The target is a putative transcriptional regulator from bacteria.

Target sequence: MKDGEPCLLNQNNPSRETLDLIADKWAVLVIFALREGERRFAQLHRDIEGITQKMLIQTLRGMERDGLVERKVYPVIPPKVEYRLSPLGLSLKPLLALISDWSKANLKKVHAARQRYDRARKKDAG

Starting binder, a 64-residue minibinder: PPTNRETAREYLRLFREDFAEVGESFARSVDELEEVIERLTEAEVGTVVPLMRFAYLFMKAGSQ

The two are predicted to dock like this:
Amino acid sequence: MKDGEPCLLNQNNPSRETLDLIADKWAVLVIFALREGERRFAQLHRDIEGITQKMLIQTLRGMERDGLVERKVYPVIPPKVEYRLSPLGLSLKPLLALISDWSKANLKKVHAARQRYDRARKKDAG
Amino acid sequence: PPTNRETAREYLRLFREDFAEVGESFARSVDELEEVIERLTEAEVGTVVPLMRFAYLFMKAGSQ
């Protein structure tokens, strides 16, 4: 790539803010959990193994603030709340999927690199 | 200077060209991304382009 692309290492790079949209694994998992339509909080909490209630609340709030998730409150008793991806949020699904597909194809390489690193540090310590 | 949409299309081309070996699931994901990109506004594409650039550079570096 030629001159004119901001360096990601520069803290003033606007791309760093954009990367924050997908930096949280819980946000990534919410995107996939909402891929087929609206879900209630309890459905999301059940579908995303390992997430705590507090973490899901914080994640959904942040995603709503970033325009990735839309929250709808139905005026019924008891109140019904559903979450869905915005059009922008939906656009992130295929982008994240292609990174995931690449990662699966390269998993052996990652594991081998980890083993080399771990051996080198064990040798240095020992 | 290229528009956001032109830049996004260039990254779509680069994904297809440089990562053909990843497989059919990846290729379908690129096709799906293209479909979504074409339905977004220019401003919305502008939000996605930096992520596409990051993904490309990350995968390119990791493949070498």
């Amino acid at each position: 790539m030629k001159d004119g692309e901001p360096c990601l290492l520069n803290q003033n790079n606007p791309s760093r803010e954009t990367l924050d949209l997908i930096a949280d694994k819980w946000a990534v998992l919410v995107i996939f959990a909402l891929r087929e339509g609206e879900r209630r909080f309890a459905q999301l909490h059940r579908d995303i193994e390992g997430i705590t209630q507090k973490m899901l609340i914080q994640t959904l709030r942040g995603m709503e603030r970033d325009g990735l998730v839309e929250r709808k409150v139905y005026p019924v008793i008891p109140p019904k709340v559903e979450y869905r991806l915005s059009p922008l949020g939906l656009s992130l699904k295929p982008l994240l999927a292609l990174i995931s597909d690449w990662s699966k194809a390269n998993l052996k390489k990652v594991h081998a690199a980890r083993q080399r690193y771990d051996r080198a540090r064990k040798k240095d310590a020992g | 200077p290229p528009t956001n949409r032109e830049t996004a299309r260039e990254y779509l081309r680069l994904f297809r060209e440089d990562f053909a070996e990843v497989g059919e699931s990846f290729a379908r994901s690129v096709d799906e991304l293209e479909e979504v990109i074409e339905r977004l506004t220019e401003a919305e594409v502008g939000t996605v382009v930096p992520l596409m650039r990051f993904a490309y550079l990350f995968m390119k570096a990791g493949s070498q």

Every structure and every effect on binding described here is a computational prediction, not a measurement.

## Mutant 1: V30A/R53Y/M59Y

In the starting binder, our first parent sequence, V30 grazes target L98, R53 grazes target P6 and S15, and M59 packs against target L98 and W102. Basically, these edits push predicted binding sharply downward. No reliable pose emerges, so the cause is unclear and we keep the parent.

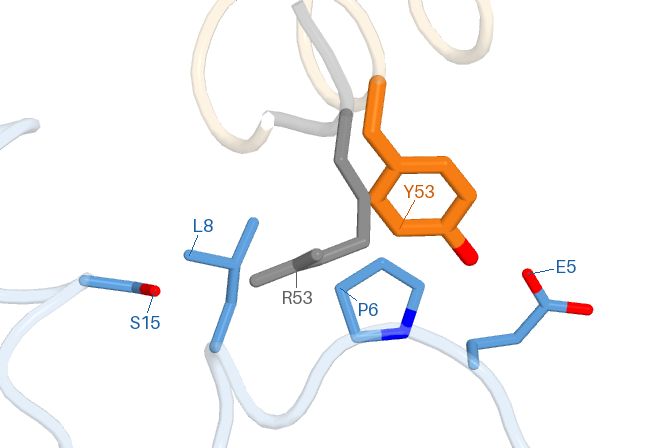
R53Y near target E5, P6, L8 and S15, with the old side chain gray, the new one orange and target residues blue. Only one of the repeated predictions is pictured each time, with dashes for its possible hydrogen bonds; the text counts only contacts that most of the models share.

## Mutant 2: V22F/M59Y

Binder V22, in helix 1, rests on target D101 and W102, the tryptophan that binder M59 also touches. Given these edits, the mutant is expected to bind less well than the parent. Again the pose is uncertain. The shared M59Y is a suspect, perhaps because a rigid ring fits poorly where flexible methionine sat.

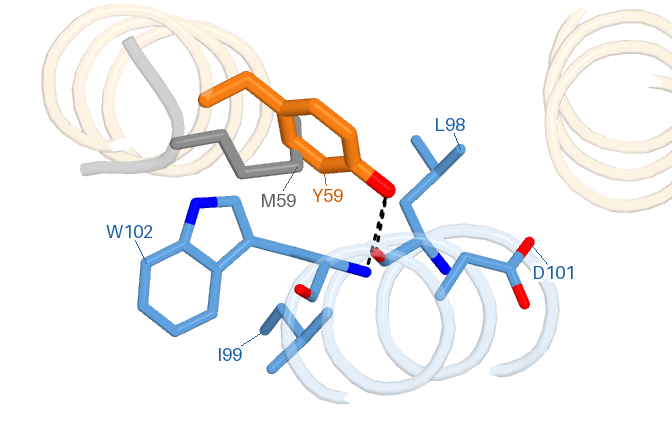
M59Y beside target L98, I99, D101 and W102.

## Mutant 3: P50A/L51F/F58M

Along binder helix 3, P50 touches target S15, L51 touches target T18, L19, I22 and L95, and F58 touches target W102. When these edits enter the parent, predicted binding improves greatly.

The binder shifts, seating F51 among target A27, V28, I31, L68 and L92, while A50 and M58 make only glancing contacts. Binder L40 and E44 gain target L88, although binder E32 loses its salt bridge to target K93. Burying an aromatic ring in this hydrophobic pocket plausibly drives the gain, but the edits are not separated. All three carry forward into the new parent sequence.

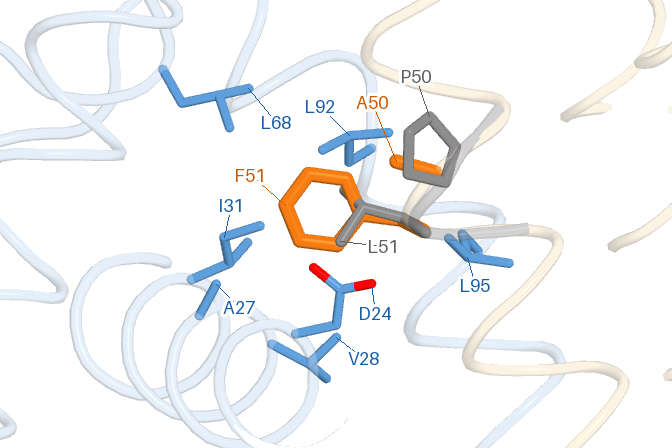
L51F and P50A with target D24, A27, V28, I31, L68, L92 and L95, the old binder overlaid on the new pose.

## Mutant 4: F19T/S29T/F54Y

Binder F19 packs on target W102, S29 on target A97 and L98, and F54 on target L21, D24, K25 and V28. The computed call is that binding drops steeply. With no dependable pose, we can only guess that losing the F19 ring, or crowding at the other sites, is responsible.

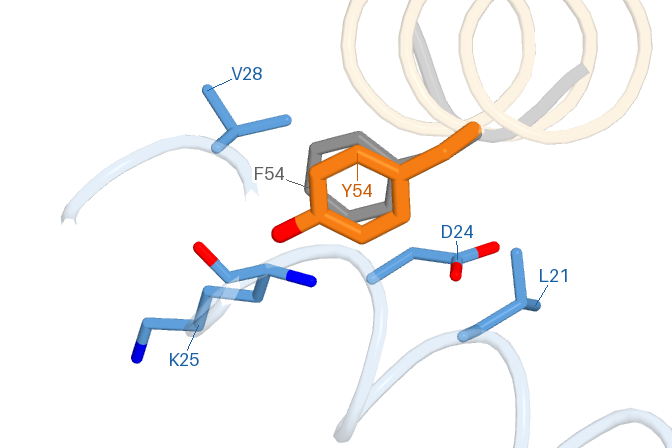
F54Y with target L21, D24, K25 and V28, the mutant overlaid on the parent's pose.

## Mutant 5: F26L/T47V/F54V

Binder F26, in helix 2, packs on target L98 and D101 and makes a backbone hydrogen bond to D101. Binder T47 touches target L68, and F54 covers the patch around target V28. The prediction marks this set as affinity-reducing.

L26 retains only target L98, V47 moves to target L88, and V54 to target L19 and I22. Replacing two rings with smaller side chains probably leaves the surface less well filled.

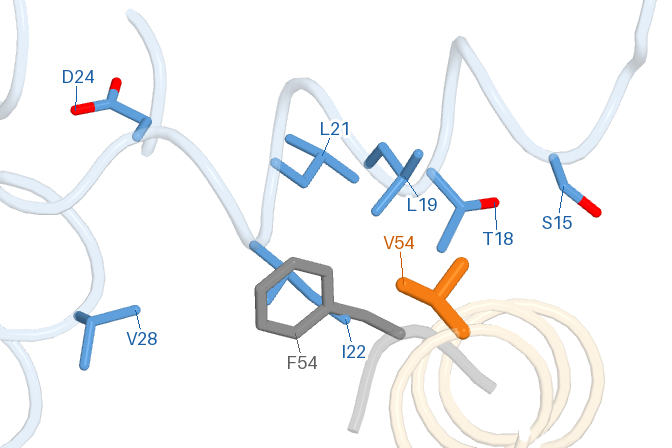
F54V with target S15, T18, L19, L21, I22, D24 and V28.

## Mutant 6: F26T/F51Q/F54N

These edits replace three binder phenylalanines, which lie on target L98, the L68/L92 pocket and the V28 patch, respectively. In short, they push predicted binding downward.

The pose shifts, and T26 keeps only target L98. Q51 hydrogen-bonds to the backbone of target L21, and N54 to target D20. These polar contacts apparently cannot repay the lost hydrophobic packing.

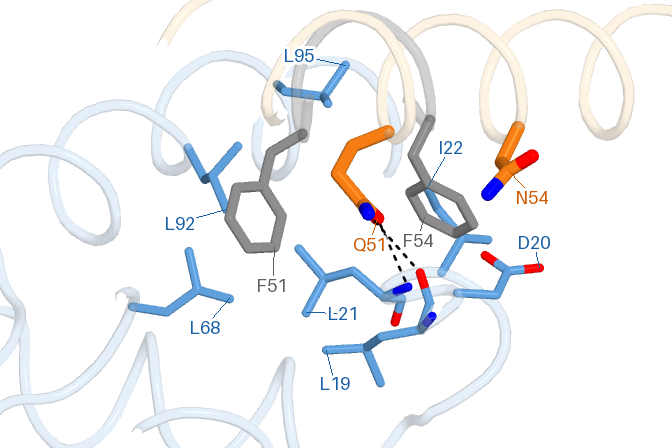
F51Q and F54N with target L19, D20, L21, I22, L68, L92 and L95.

## Mutant 7: E21K/T47K/S63A

Binder E21 lies at the fringe of target K109, T47 rests on target L68, and S63 hydrogen-bonds to target W102. With these edits, the mutant is expected to fall far short of the parent in binding.

The binder moves: K21 has no lasting contact, A63 loses the hydrogen bond, and K47 takes up target L88 as binder L40 and E44 leave it. Lysine may be too long and charged for this leucine surface, while K21 could repel target K109.

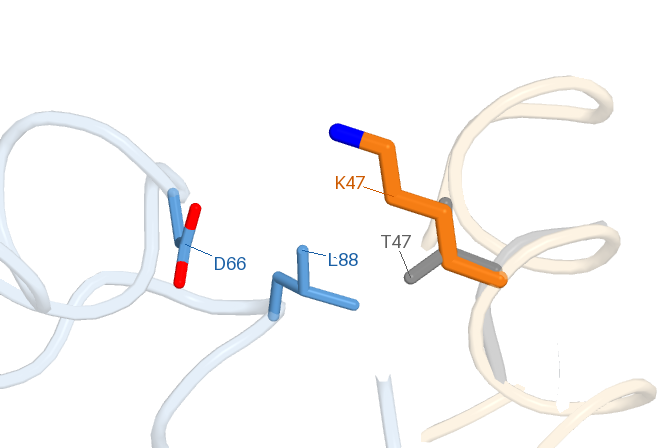
T47K with target D66 and L88, the old binder overlaid on the new pose.

## Mutant 8: V30L/T47V/R53E

In the parent, binder V30 brushes target L98, T47 touches target L68, and R53 forms a salt bridge with target D24. Once these edits are introduced, modelled binding is much weaker.

L30 packs on target L98, but the pose shifts, leaving V47 and E53 with only faint contacts. Glutamate turns the attraction to target D24 into repulsion, a likely contributor.

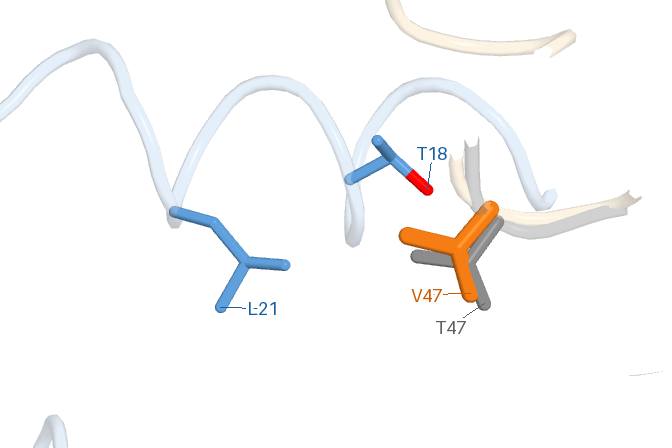
T47V with target T18 and L21, the old binder overlaid on the new pose.

## Mutant 9: F26H/M59W/G62N

Binder F26 lies on target L98 and D101, M59 on target L98, I99 and W102, and G62 just reaches target W102 and N106. Here the prediction has binding far down. No trustworthy pose shows why, though extra bulk at binder positions 59 and 62 could crowd target W102.

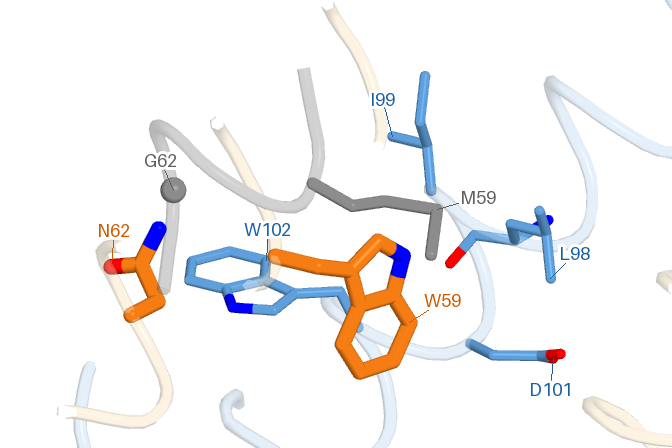
M59W and G62N beside target L98, I99, D101 and W102.

## Mutant 10: T47V/A50P

Near the start of binder helix 3, T47 contacts target L68 and A50 skims target D24. The computed annotation for this pair is affinity-enhancing.

V47 packs against target D66, L68 and L88, the restored P50 still only skims D24, and binder S29 gains a hydrogen bond to target D101. Swapping threonine's hydroxyl for a methyl should suit the two leucines, and proline may steady the helix's opening turn. T47V also appears in mutants 5 and 8, so any benefit seems to depend on its companions. Both edits join the parent sequence.

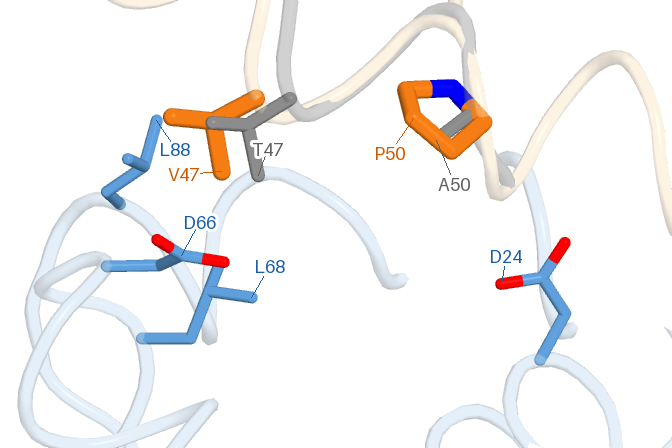
T47V and A50P with target D24, D66, L68 and L88.

## Mutant 11: S29T/M52R

Binder S29 sits against target A97 and L98 while bonding to D101, and binder M52 lightly touches target L95. Put simply, predicted binding plunges. The pose is unresolved, as in the earlier S29T mutant. Threonine's branch may fit badly, or arginine may bring charge too near a hydrophobic surface.

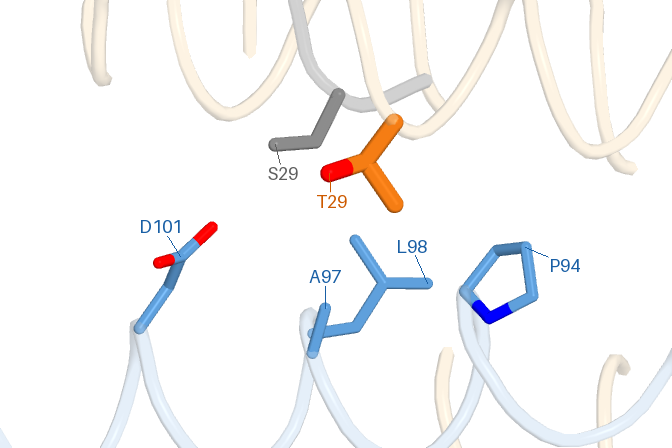
S29T beside target P94, A97, L98 and D101.

## Mutant 12: V22L/V48A/M59I

Binder V22 contacts target D101 and W102, V48 contacts target L92, and M59 contacts target L98 and W102. Given these edits, binding is expected to be far poorer than the parent's. No convincing pose is found, which holds for every M59 replacement tried. That hints that methionine's unbranched shape matters, although trimming V48 could also leave a gap.

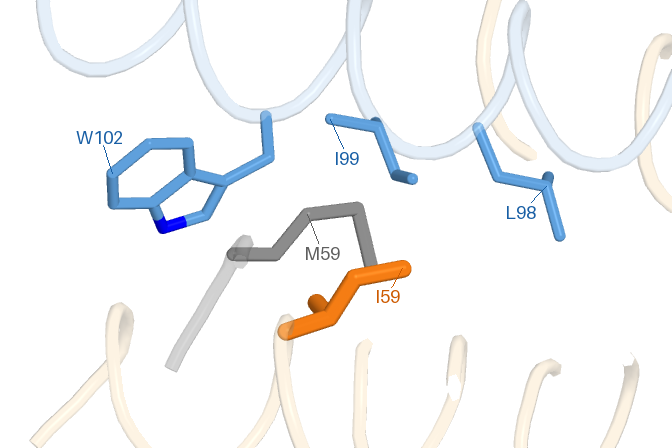
M59I beside target L98, I99 and W102.

## Mutant 13: T41D/F51L/G62A

Binder T41 is a loop residue with no persistent target contact, F51 fills the hydrophobic pocket, and G62 grazes target W102 and N106. Introducing these edits weakens predicted binding greatly.

D41 stays off the target and A62 packs on target W102. The binder shifts, and L51 returns to target T18, L19, I22 and L95, exactly its starting partners. This supports the idea that the ring at position 51 helps hold the newer pose.

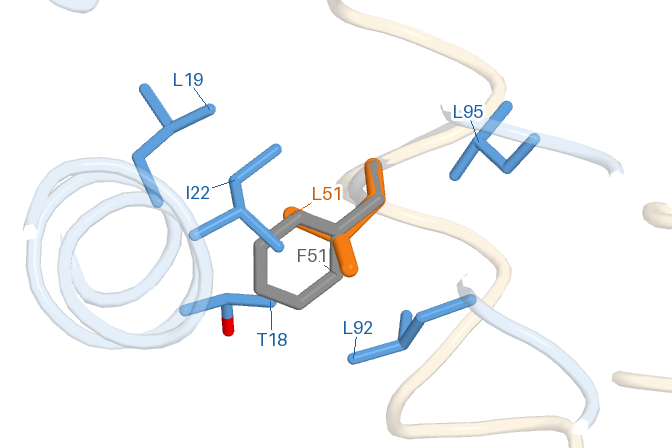
F51L with target T18, L19, I22, L92 and L95, the old binder overlaid on the new pose.

## Mutant 14: V22M/F51Y

Binder V22 lies against target D101 and W102, and F51 against target A27, V28, I31, L68 and L92. The computed call is that binding stays about level.

Y51 keeps the same pocket partners and M22 adds target A105, while binder S29 loses its hydrogen bond. The pocket seems to accept either ring. Without a gain, the parent stays.

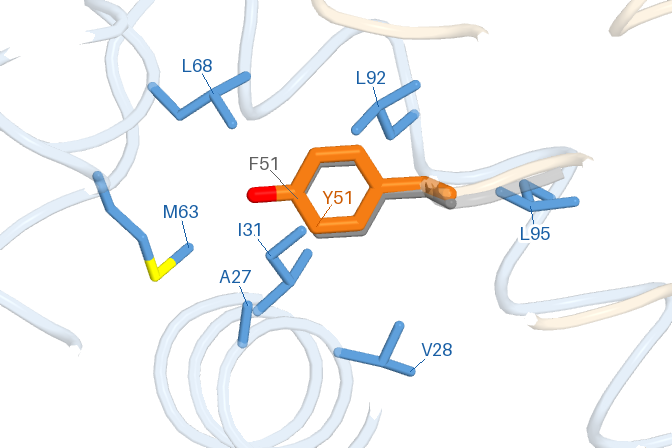
F51Y among target A27, V28, I31, M63, L68, L92 and L95.

## Mutant 15: S29N/V36L/R53N

Binder S29 bonds to target D101, V36 packs on target S91, and R53 pairs with target D24. The prediction labels this set strongly affinity-reducing.

N29 preserves serine's contacts and L36 adds target P94, but N53 loses hold of the target. The pose shifts, drawing binder F51 off target A27 and V28. The missing salt bridge may have helped keep helix 3 in place.

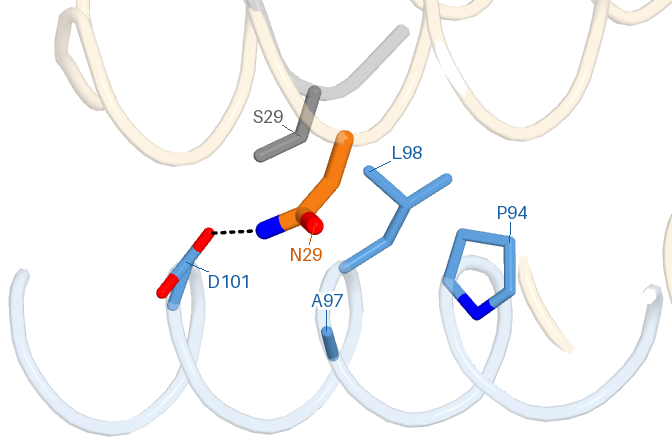
S29N beside target P94, A97, L98 and D101.

## Mutant 16: F26H/F51Y/R53E

Binder F26 engages target L98 and D101, F51 occupies its pocket, and R53 bridges to target D24. Together, these edits drive predicted binding far downward.

Y51 keeps most of the pocket, but H26 loses target D101 and E53 has no stable partner. Since tyrosine is tolerated in mutant 14, the other two edits are the likelier causes.

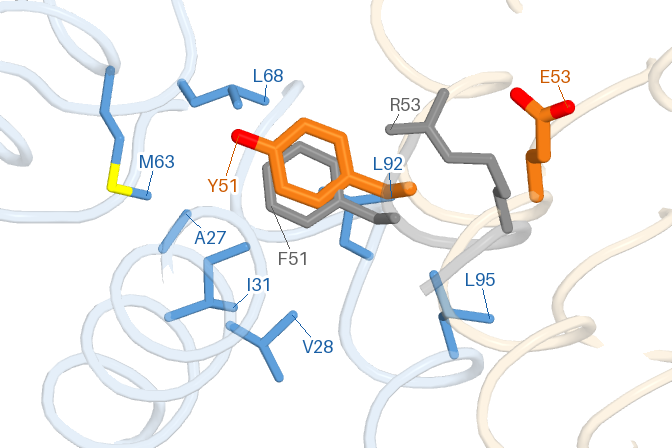
F51Y and R53E, with target A27, V28, I31, M63, L68, L92 and L95 drawn.

## What the target wants

The best design is mutant 10, which differs from the start by T47V/L51F/F58M. It has a confidently modelled interface and is predicted to bind far better than the starting binder.

Final sequence: PPTNRETAREYLRLFREDFAEVGESFARSVDELEEVIERLTEAEVGVVVPFMRFAYLMMKAGSQ

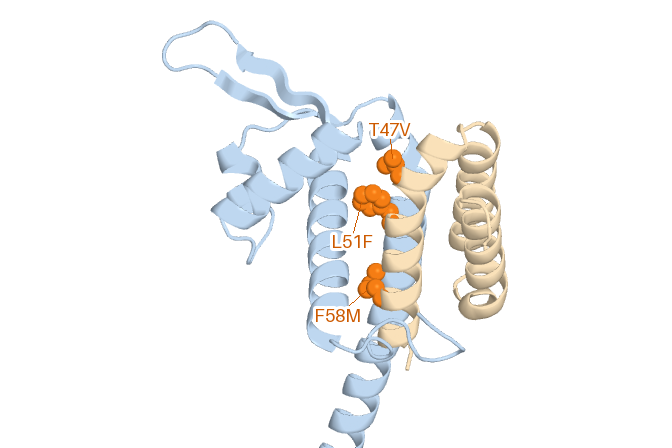
The final complex, with the target pale blue, the binder pale orange and side chains that differ from the start as orange spheres.

The predictions favor hydrophobic packing along binder helix 3, though every mutant combines edits, so single-site preferences are inferences. Position 51 wants phenylalanine or tyrosine in the pocket of target A27, V28, I31, L68 and L92. Around it, the favored binder residues are V47 against target L68 and L88, paired with P50; F54 over target V28; and R53 bridging to target D24.

On the target's L98/D101/W102 face, the models favor keeping binder F19, F26 and M59 for packing, and small serines at 25, 29 and 63 for hydrogen bonds. They argue against leucine or glutamine at binder position 51, lysine at 47, loss of the positive charge at 53, smaller or more polar side chains at 26 and 54, and aromatic or branched ones at 59.